# Designing a minibinder against ribonuclease P protein subunit p20

The target is ribonuclease P protein subunit p20.

Target sequence: MEGPSGAPPRKPKPHSDHILRKRQSQKPQFGKTVIYVNTKTPVKALLDRCSKLISEGEKEITIYCLGAAIQRGTLLALKVCEENVGFQIHTNTFTTELIDDLEPATDDADYAIQRRFNSALKIKVSKPDLL

Starting binder: SKEERIRRKLKAFAQIVKSVGEAPRRNPGDPDVKRAYQNLKKELKEAIKKFGLDDELEELFKEVFDD

Predicted starting complex, target first:
Amino acid sequence: MEGPSGAPPRKPKPHSDHILRKRQSQKPQFGKTVIYVNTKTPVKALLDRCSKLISEGEKEITIYCLGAAIQRGTLLALKVCEENVGFQIHTNTFTTELIDDLEPATDDADYAIQRRFNSALKIKVSKPDLL
Amino acid sequence: SKEERIRRKLKAFAQIVKSVGEAPRRNPGDPDVKRAYQNLKKELKEAIKKFGLDDELEELFKEVFDD
Repeated sequence: MEGPSGAPPRKPKPHSDHILRKRQSQKPQFGKTVIYVNTKTPVKALLDRCSKLISEGEKEITIYCLGAAIQRGTLLALKVCEENVGFQIHTNTFTTELIDDLEPATDDADYAIQRRFNSALKIKVSKPDLL
Repeated sequence: SKEERIRRKLKAFAQIVKSVGEAPRRNPGDPDVKRAYQNLKKELKEAIKKFGLDDELEELFKEVFDD
């Protein structure tokens, strides 16, 4: 089976020894003002959610984007700043660990764990306190 | 003013693009991140062209596009 790598093959040939089961990615932070961007939820829905929170007095929104979601999360953050005067953007990149379970598909195969890493972006959109 | 707001947005956009551009060094085979980076660079370049460069944006543009 493949060793440590950052990405799966583009057109894999299946190995009959195992069945690959992807675990859900771990979320580093929880809260009503924490938004995890995926590739499916409409940006308008996320923006409406951010706008509502800000209208309710929240001074900070945290946006997490993994891999393919980075472009959408960037768009969201910029739109939040356009629509909300005084909000600023701060970013951090980090690597997140993704875990796949390799379940045996043959009598000779053993259960295994495949670890891979993906790049992630954290975007904090916040209105600074007055000094 | 509207011009100051746009300039601030472009600065924030450039900082995000620079951050995303550093990510492939940790995981150089990730096609999703590479695609996001290239798309964001293209969008930023077009936005800067439409708005125009000032001294601050020129420095950020060099950091993003001269690598």

Every structure and outcome here comes from computation, not measurement.

## The binder's two helices

The first variant puts tyrosine in place of Phe13, in helix 1, and glutamate in place of Asn39, in helix 2. It is predicted to bind more weakly than the parent, which is the best design so far and here the starting binder. Phe13 rests against the target's helical Thr74 and Leu78, while tyrosine keeps only Leu78. Asn39 hydrogen-bonds to the target's Gln71, which glutamate only grazes. The binder's Arg26 gains a backbone hydrogen bond with target Thr93. Either substitution could be responsible for the decline.

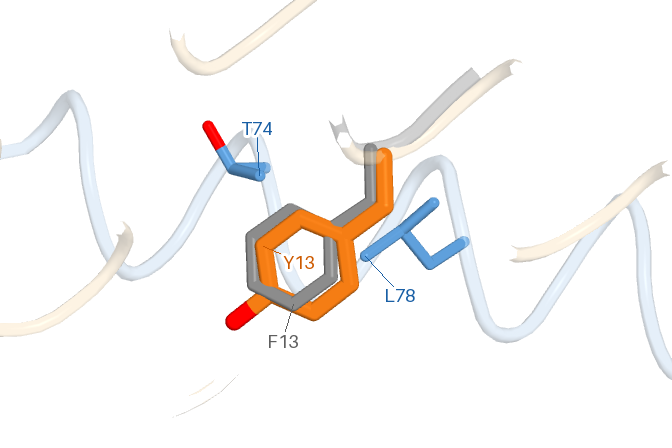
Tyrosine in place of Phe13 beside Thr74 and Leu78, with the old side chain gray, the new one orange and target residues blue. Dashes in these pictures mark polar contacts in a single prediction; the text goes by what most predictions agree on, which may be fewer bonds.

With tryptophan in place of Phe13, predicted affinity stays about level with the parent's. The larger ring keeps target Leu78 but loses Thr74, and the binder's Ile16 loses target Thr91. Neither contact seems essential.

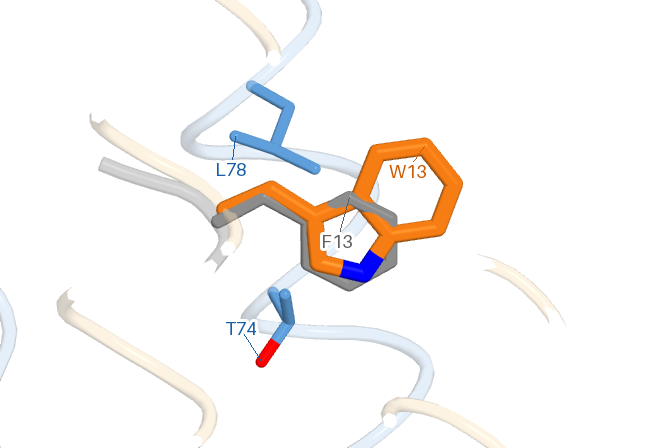
Tryptophan in place of Phe13, with target Thr74 and Leu78.

Carrying glutamate in place of Asp32, in helix 2, the modelled complex appears as stable as the parent's. Both side chains lie against the target's loop residues Gly67 and Ala68. The extra methylene preserves the charge and finds no new partner.

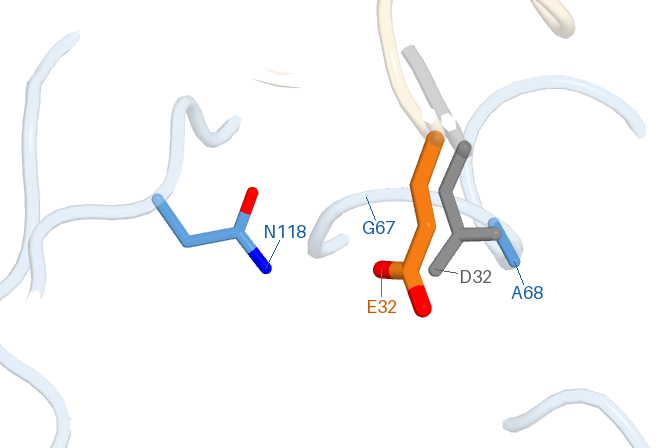
Glutamate in place of Asp32, near target Gly67, Ala68 and Asn118.

With leucine in place of both Phe13 and the loop residue Gly29, the binder is predicted to underperform the parent. Leu13 reaches target Leu78 but not Thr74, and position 29 has no lasting target contact either way. The binder's Lys9 and Ile16 also lose packing against target Glu82 and Thr91, respectively. Poorer packing or a less accommodating loop could each contribute.

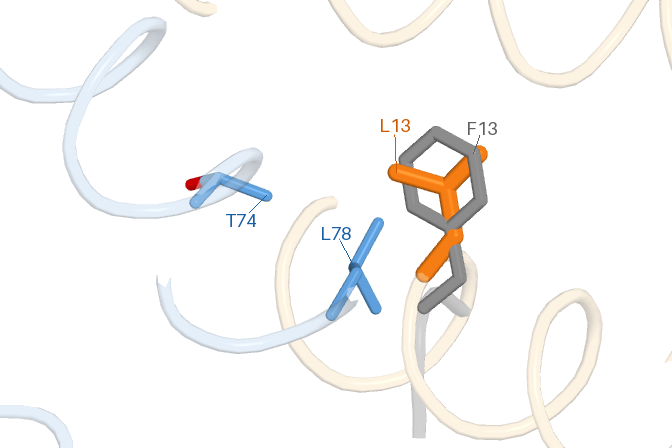
Leucine in place of Phe13, with target Thr74 and Leu78.

Tyrosine in place of Phe13, now alone, gives a weaker predicted binder than the parent. Again the ring keeps target Leu78 and loses Thr74, and the binder's Lys9 no longer packs against target Glu82. Tyrosine is thus enough to cause a decline. Its hydroxyl may be poorly accommodated, since tryptophan also loses Thr74 without penalty.

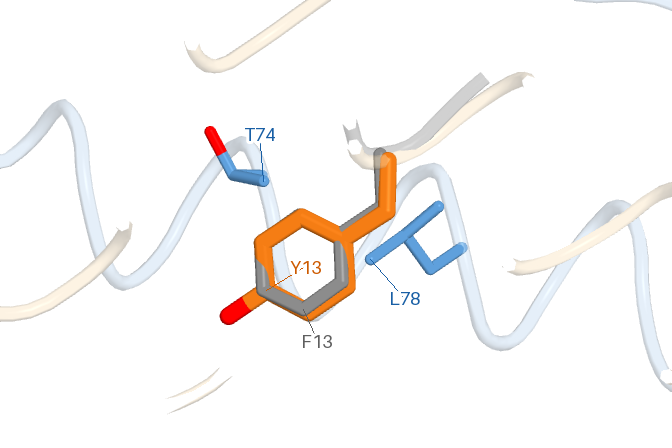
Tyrosine alone in place of Phe13, with target Thr74 and Leu78.

## The binder's loop and its flanking helices

For alanine in place of Gly29, computed affinity shows no real departure from the parent's. Neither residue makes steady contact with the target, and the loop evidently tolerates a methyl group.

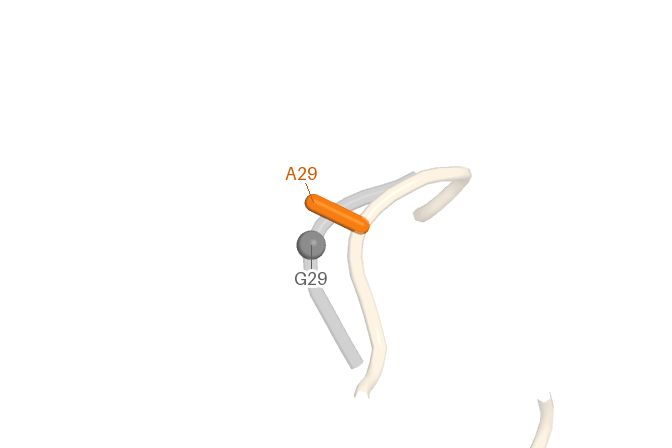
Alanine in place of Gly29, with no target residue close enough to draw.

Carrying tyrosine in place of Arg26, at the end of helix 1, the predicted complex appears about as stable as the parent's. Arginine hydrogen-bonds to Thr93 on a target strand, whereas tyrosine leans against nearby Thr95. The new packing may offset the lost bond.

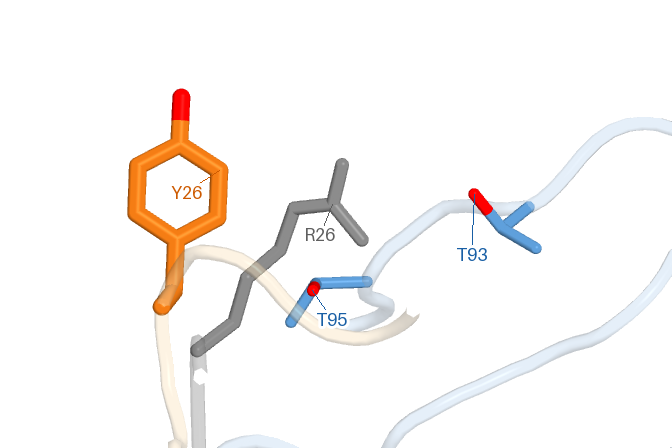
Tyrosine in place of Arg26, with target Thr93 and Thr95.

With phenylalanine in place of both Arg26 and helix 2's Leu40, the binder is predicted to fall far short of the parent. In the parent, Arg26 bonds to target Thr93 and Leu40 fits against target Gln71 and Thr74. The variant cannot be placed reliably, so its contacts are unknown. Since position 26 accepts tyrosine, crowding at position 40 is plausible but unproven.

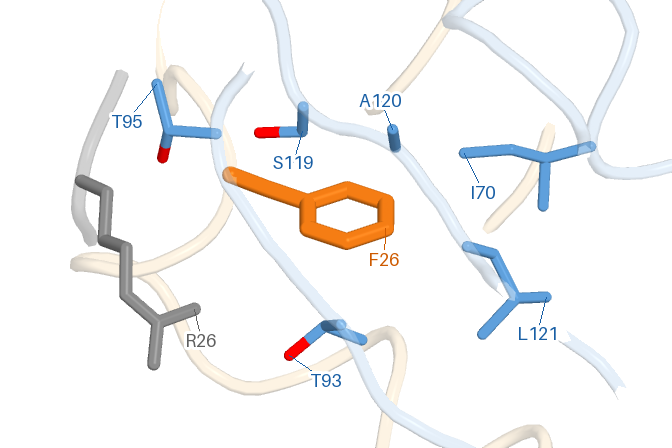
Phenylalanine in place of Arg26, laid onto the parent's pose near target Ile70, Thr93, Thr95 and Ser119.

The variant with alanine in place of Ser19 and asparagine in place of Ala23, both in helix 1, is predicted to bind much like the parent. Alanine gives up serine's hydrogen bond to target Thr91 and only brushes the strands. Asn23 trades a backbone hydrogen bond with target Ser119 for packing against Thr93 and Ser119. The substitutions may cancel, or each may matter little.

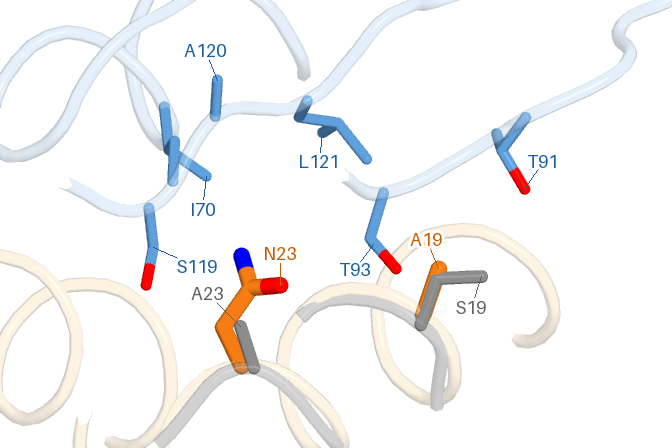
Asparagine in place of Ala23 and alanine in place of Ser19, near target Thr91, Thr93, Ser119 and Leu121.

## Contacts with the target's helix and strands

With lysine in place of Phe13, expected affinity is about the same as the parent's. Lysine keeps target Leu78, probably through its hydrocarbon stem, and loses Thr74. The binder's Gln15 and Arg26 gain hydrogen bonds to the target backbone at Ile89 and Thr93, while its Lys9 loses packing against Glu82. Position 13 apparently does not require a ring.

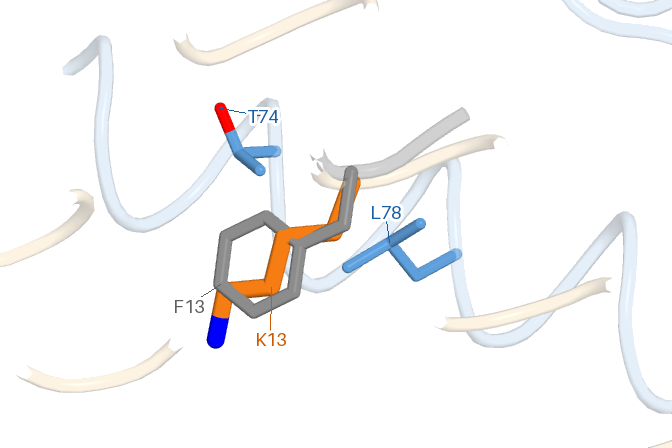
Lysine in place of Phe13, with target Thr74 and Leu78.

Carrying arginine in place of the loop's Asn27 and phenylalanine in place of helix 2's Glu43, the modelled complex appears far less stable than the parent's. Asn27 had hydrogen-bonded to the backbone of target Phe117, and Glu43 to target Gln71. No dependable arrangement emerges for the variant. Replacing two polar anchors with bulkier residues may be too much, but their effects cannot be separated.

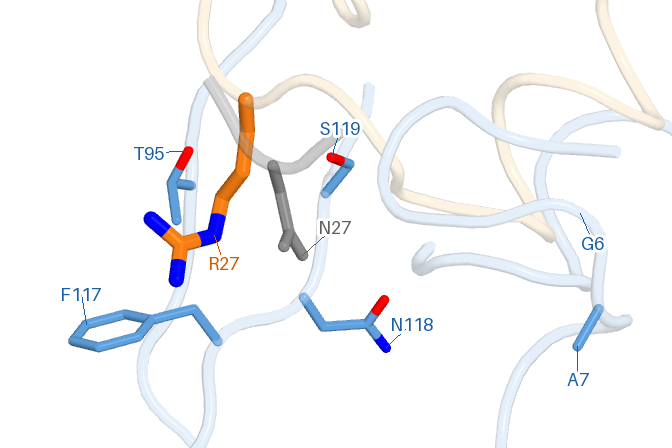
Arginine in place of Asn27, near target Thr95, Phe117, Asn118 and Ser119.

With leucine in place of Ala23, the binder is predicted to outperform the parent by a wide margin. Alanine's backbone hydrogen bond to target Ser119 gives way to packing against Thr93 and Ser119. The binder's Glu22 gains a hydrogen bond to Thr93, while its Ile16 loses target Thr91. Asparagine reached the same two residues without a gain, though alongside another substitution, so nonpolar bulk probably suits this strand surface. This variant becomes the parent.

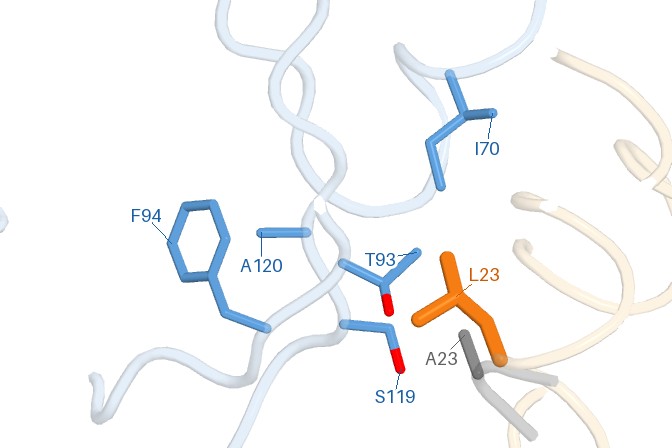
Leucine in place of Ala23, among target Ile70, Thr93, Phe94, Ser119 and Ala120.

## Along helix 1 and across to helix 2

Lysine in place of Ala12, in helix 1, is predicted to bind no differently from the new parent. Alanine scarcely reaches target Leu78 and Ile89, whereas lysine lies along Cys81 and Ile89 and hydrogen-bonds to the backbone of Phe87. The binder's Arg8, however, loses its bond to the Cys81 backbone, which may cancel the benefit.

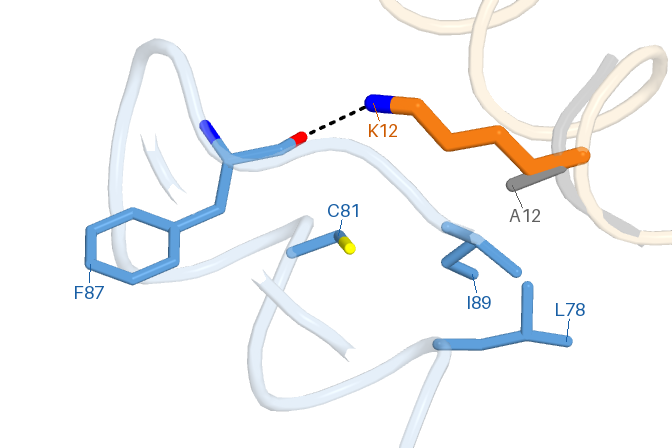
Lysine in place of Ala12, with target Leu78, Cys81, Phe87 and Ile89.

For tyrosine in place of Phe13 together with aspartate in place of Glu22, predicted affinity declines from the parent's. Tyrosine again loses target Thr74, and the shorter aspartate drops the hydrogen bond to target Thr93, although the binder's Val20 gains contact with target Leu121. Tyrosine was unfavorable alone, so aspartate's share is uncertain.

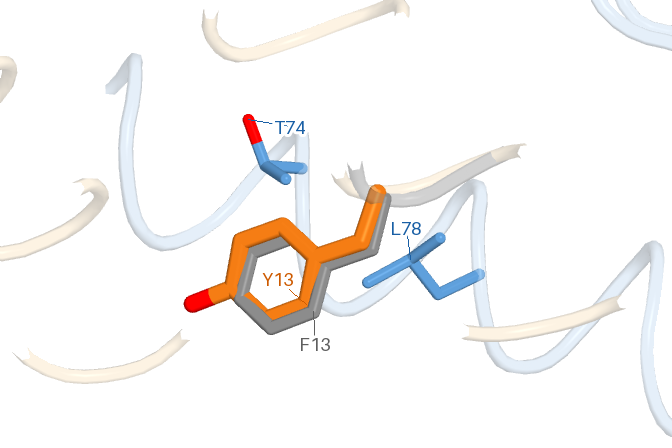
Tyrosine in place of Phe13 in the Leu23 parent, with target Thr74 and Leu78.

Carrying lysine in place of Ala12 and methionine in place of Ile48, in helix 2, the modelled complex appears more stable than the parent's. Lys12 makes the same contacts as before, and Arg8 again loses its bond. Position 48 has no steady target contact with either side chain, so the contacts do not explain the gain. Because Lys12 alone was neutral, methionine seems to contribute, perhaps through the binder's internal packing and perhaps only alongside lysine. Both substitutions are carried forward.

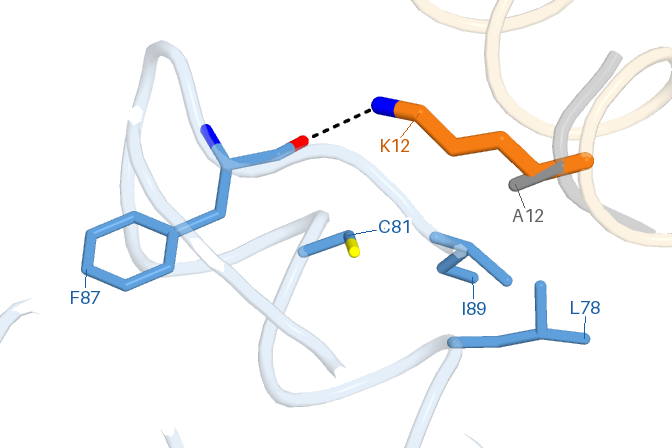
Lysine in place of Ala12 in the Met48 variant, with target Leu78, Cys81, Phe87 and Ile89.

With arginine in place of Glu43, the binder is predicted to underperform this parent. Glutamate hydrogen-bonds to target Gln71, while arginine holds no lasting contact. A carboxylate can accept a bond from glutamine's amide, a role that the longer, positive arginine cannot fill.

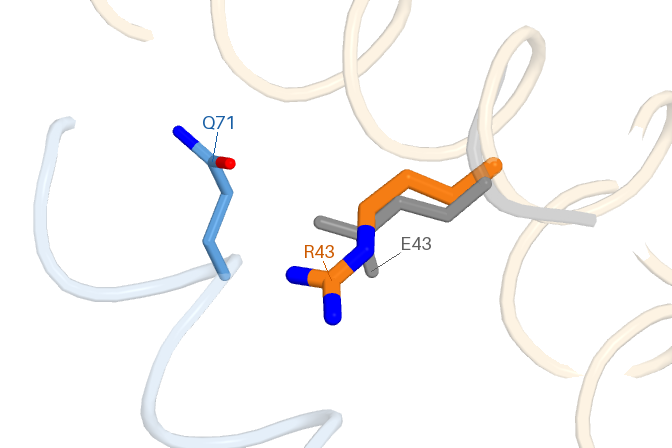
Arginine in place of Glu43, with target Gln71.

## The whole interface

The best design carries Lys12, Leu23 and Met48, and is predicted to bind far better than the starting binder, with a confidently modelled interface.

Final binder: SKEERIRRKLKKFAQIVKSVGELPRRNPGDPDVKRAYQNLKKELKEAMKKFGLDDELEELFKEVFDD

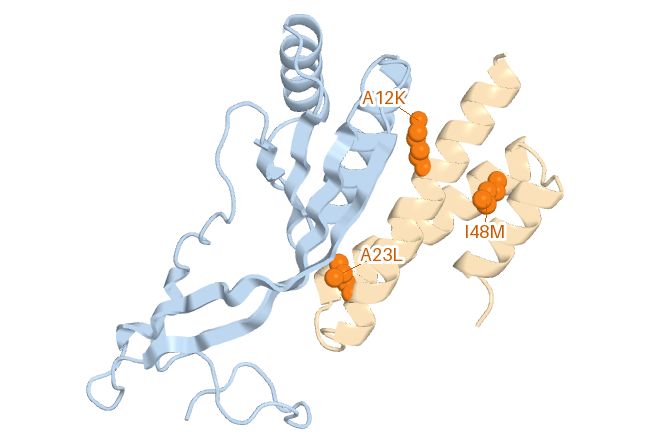
The final complex, with the target pale blue, the binder pale orange and the side chains that differ from the start as orange spheres.

Against the target's strands, the predictions favor nonpolar leucine at binder position 23, the clearest gain, flanked by Ser19, Glu22 and Arg26 hydrogen-bonding to target Thr91 and Thr93. Against its helix, they favor keeping Phe13, Ile16, Val20 and Leu40 for packing, Lys9 for a salt bridge to Glu82, and Asn39 and Glu43 as polar partners for Gln71. Several of these positions were never varied alone. Lys12 is favored only together with Met48.

The predictions tolerate tryptophan or lysine at position 13, tyrosine at 26, alanine at 29 and glutamate at 32. They disfavor tyrosine at 13, arginine at 43 and, most sharply, the bulky pairs Phe26 with Phe40 and Arg27 with Phe43.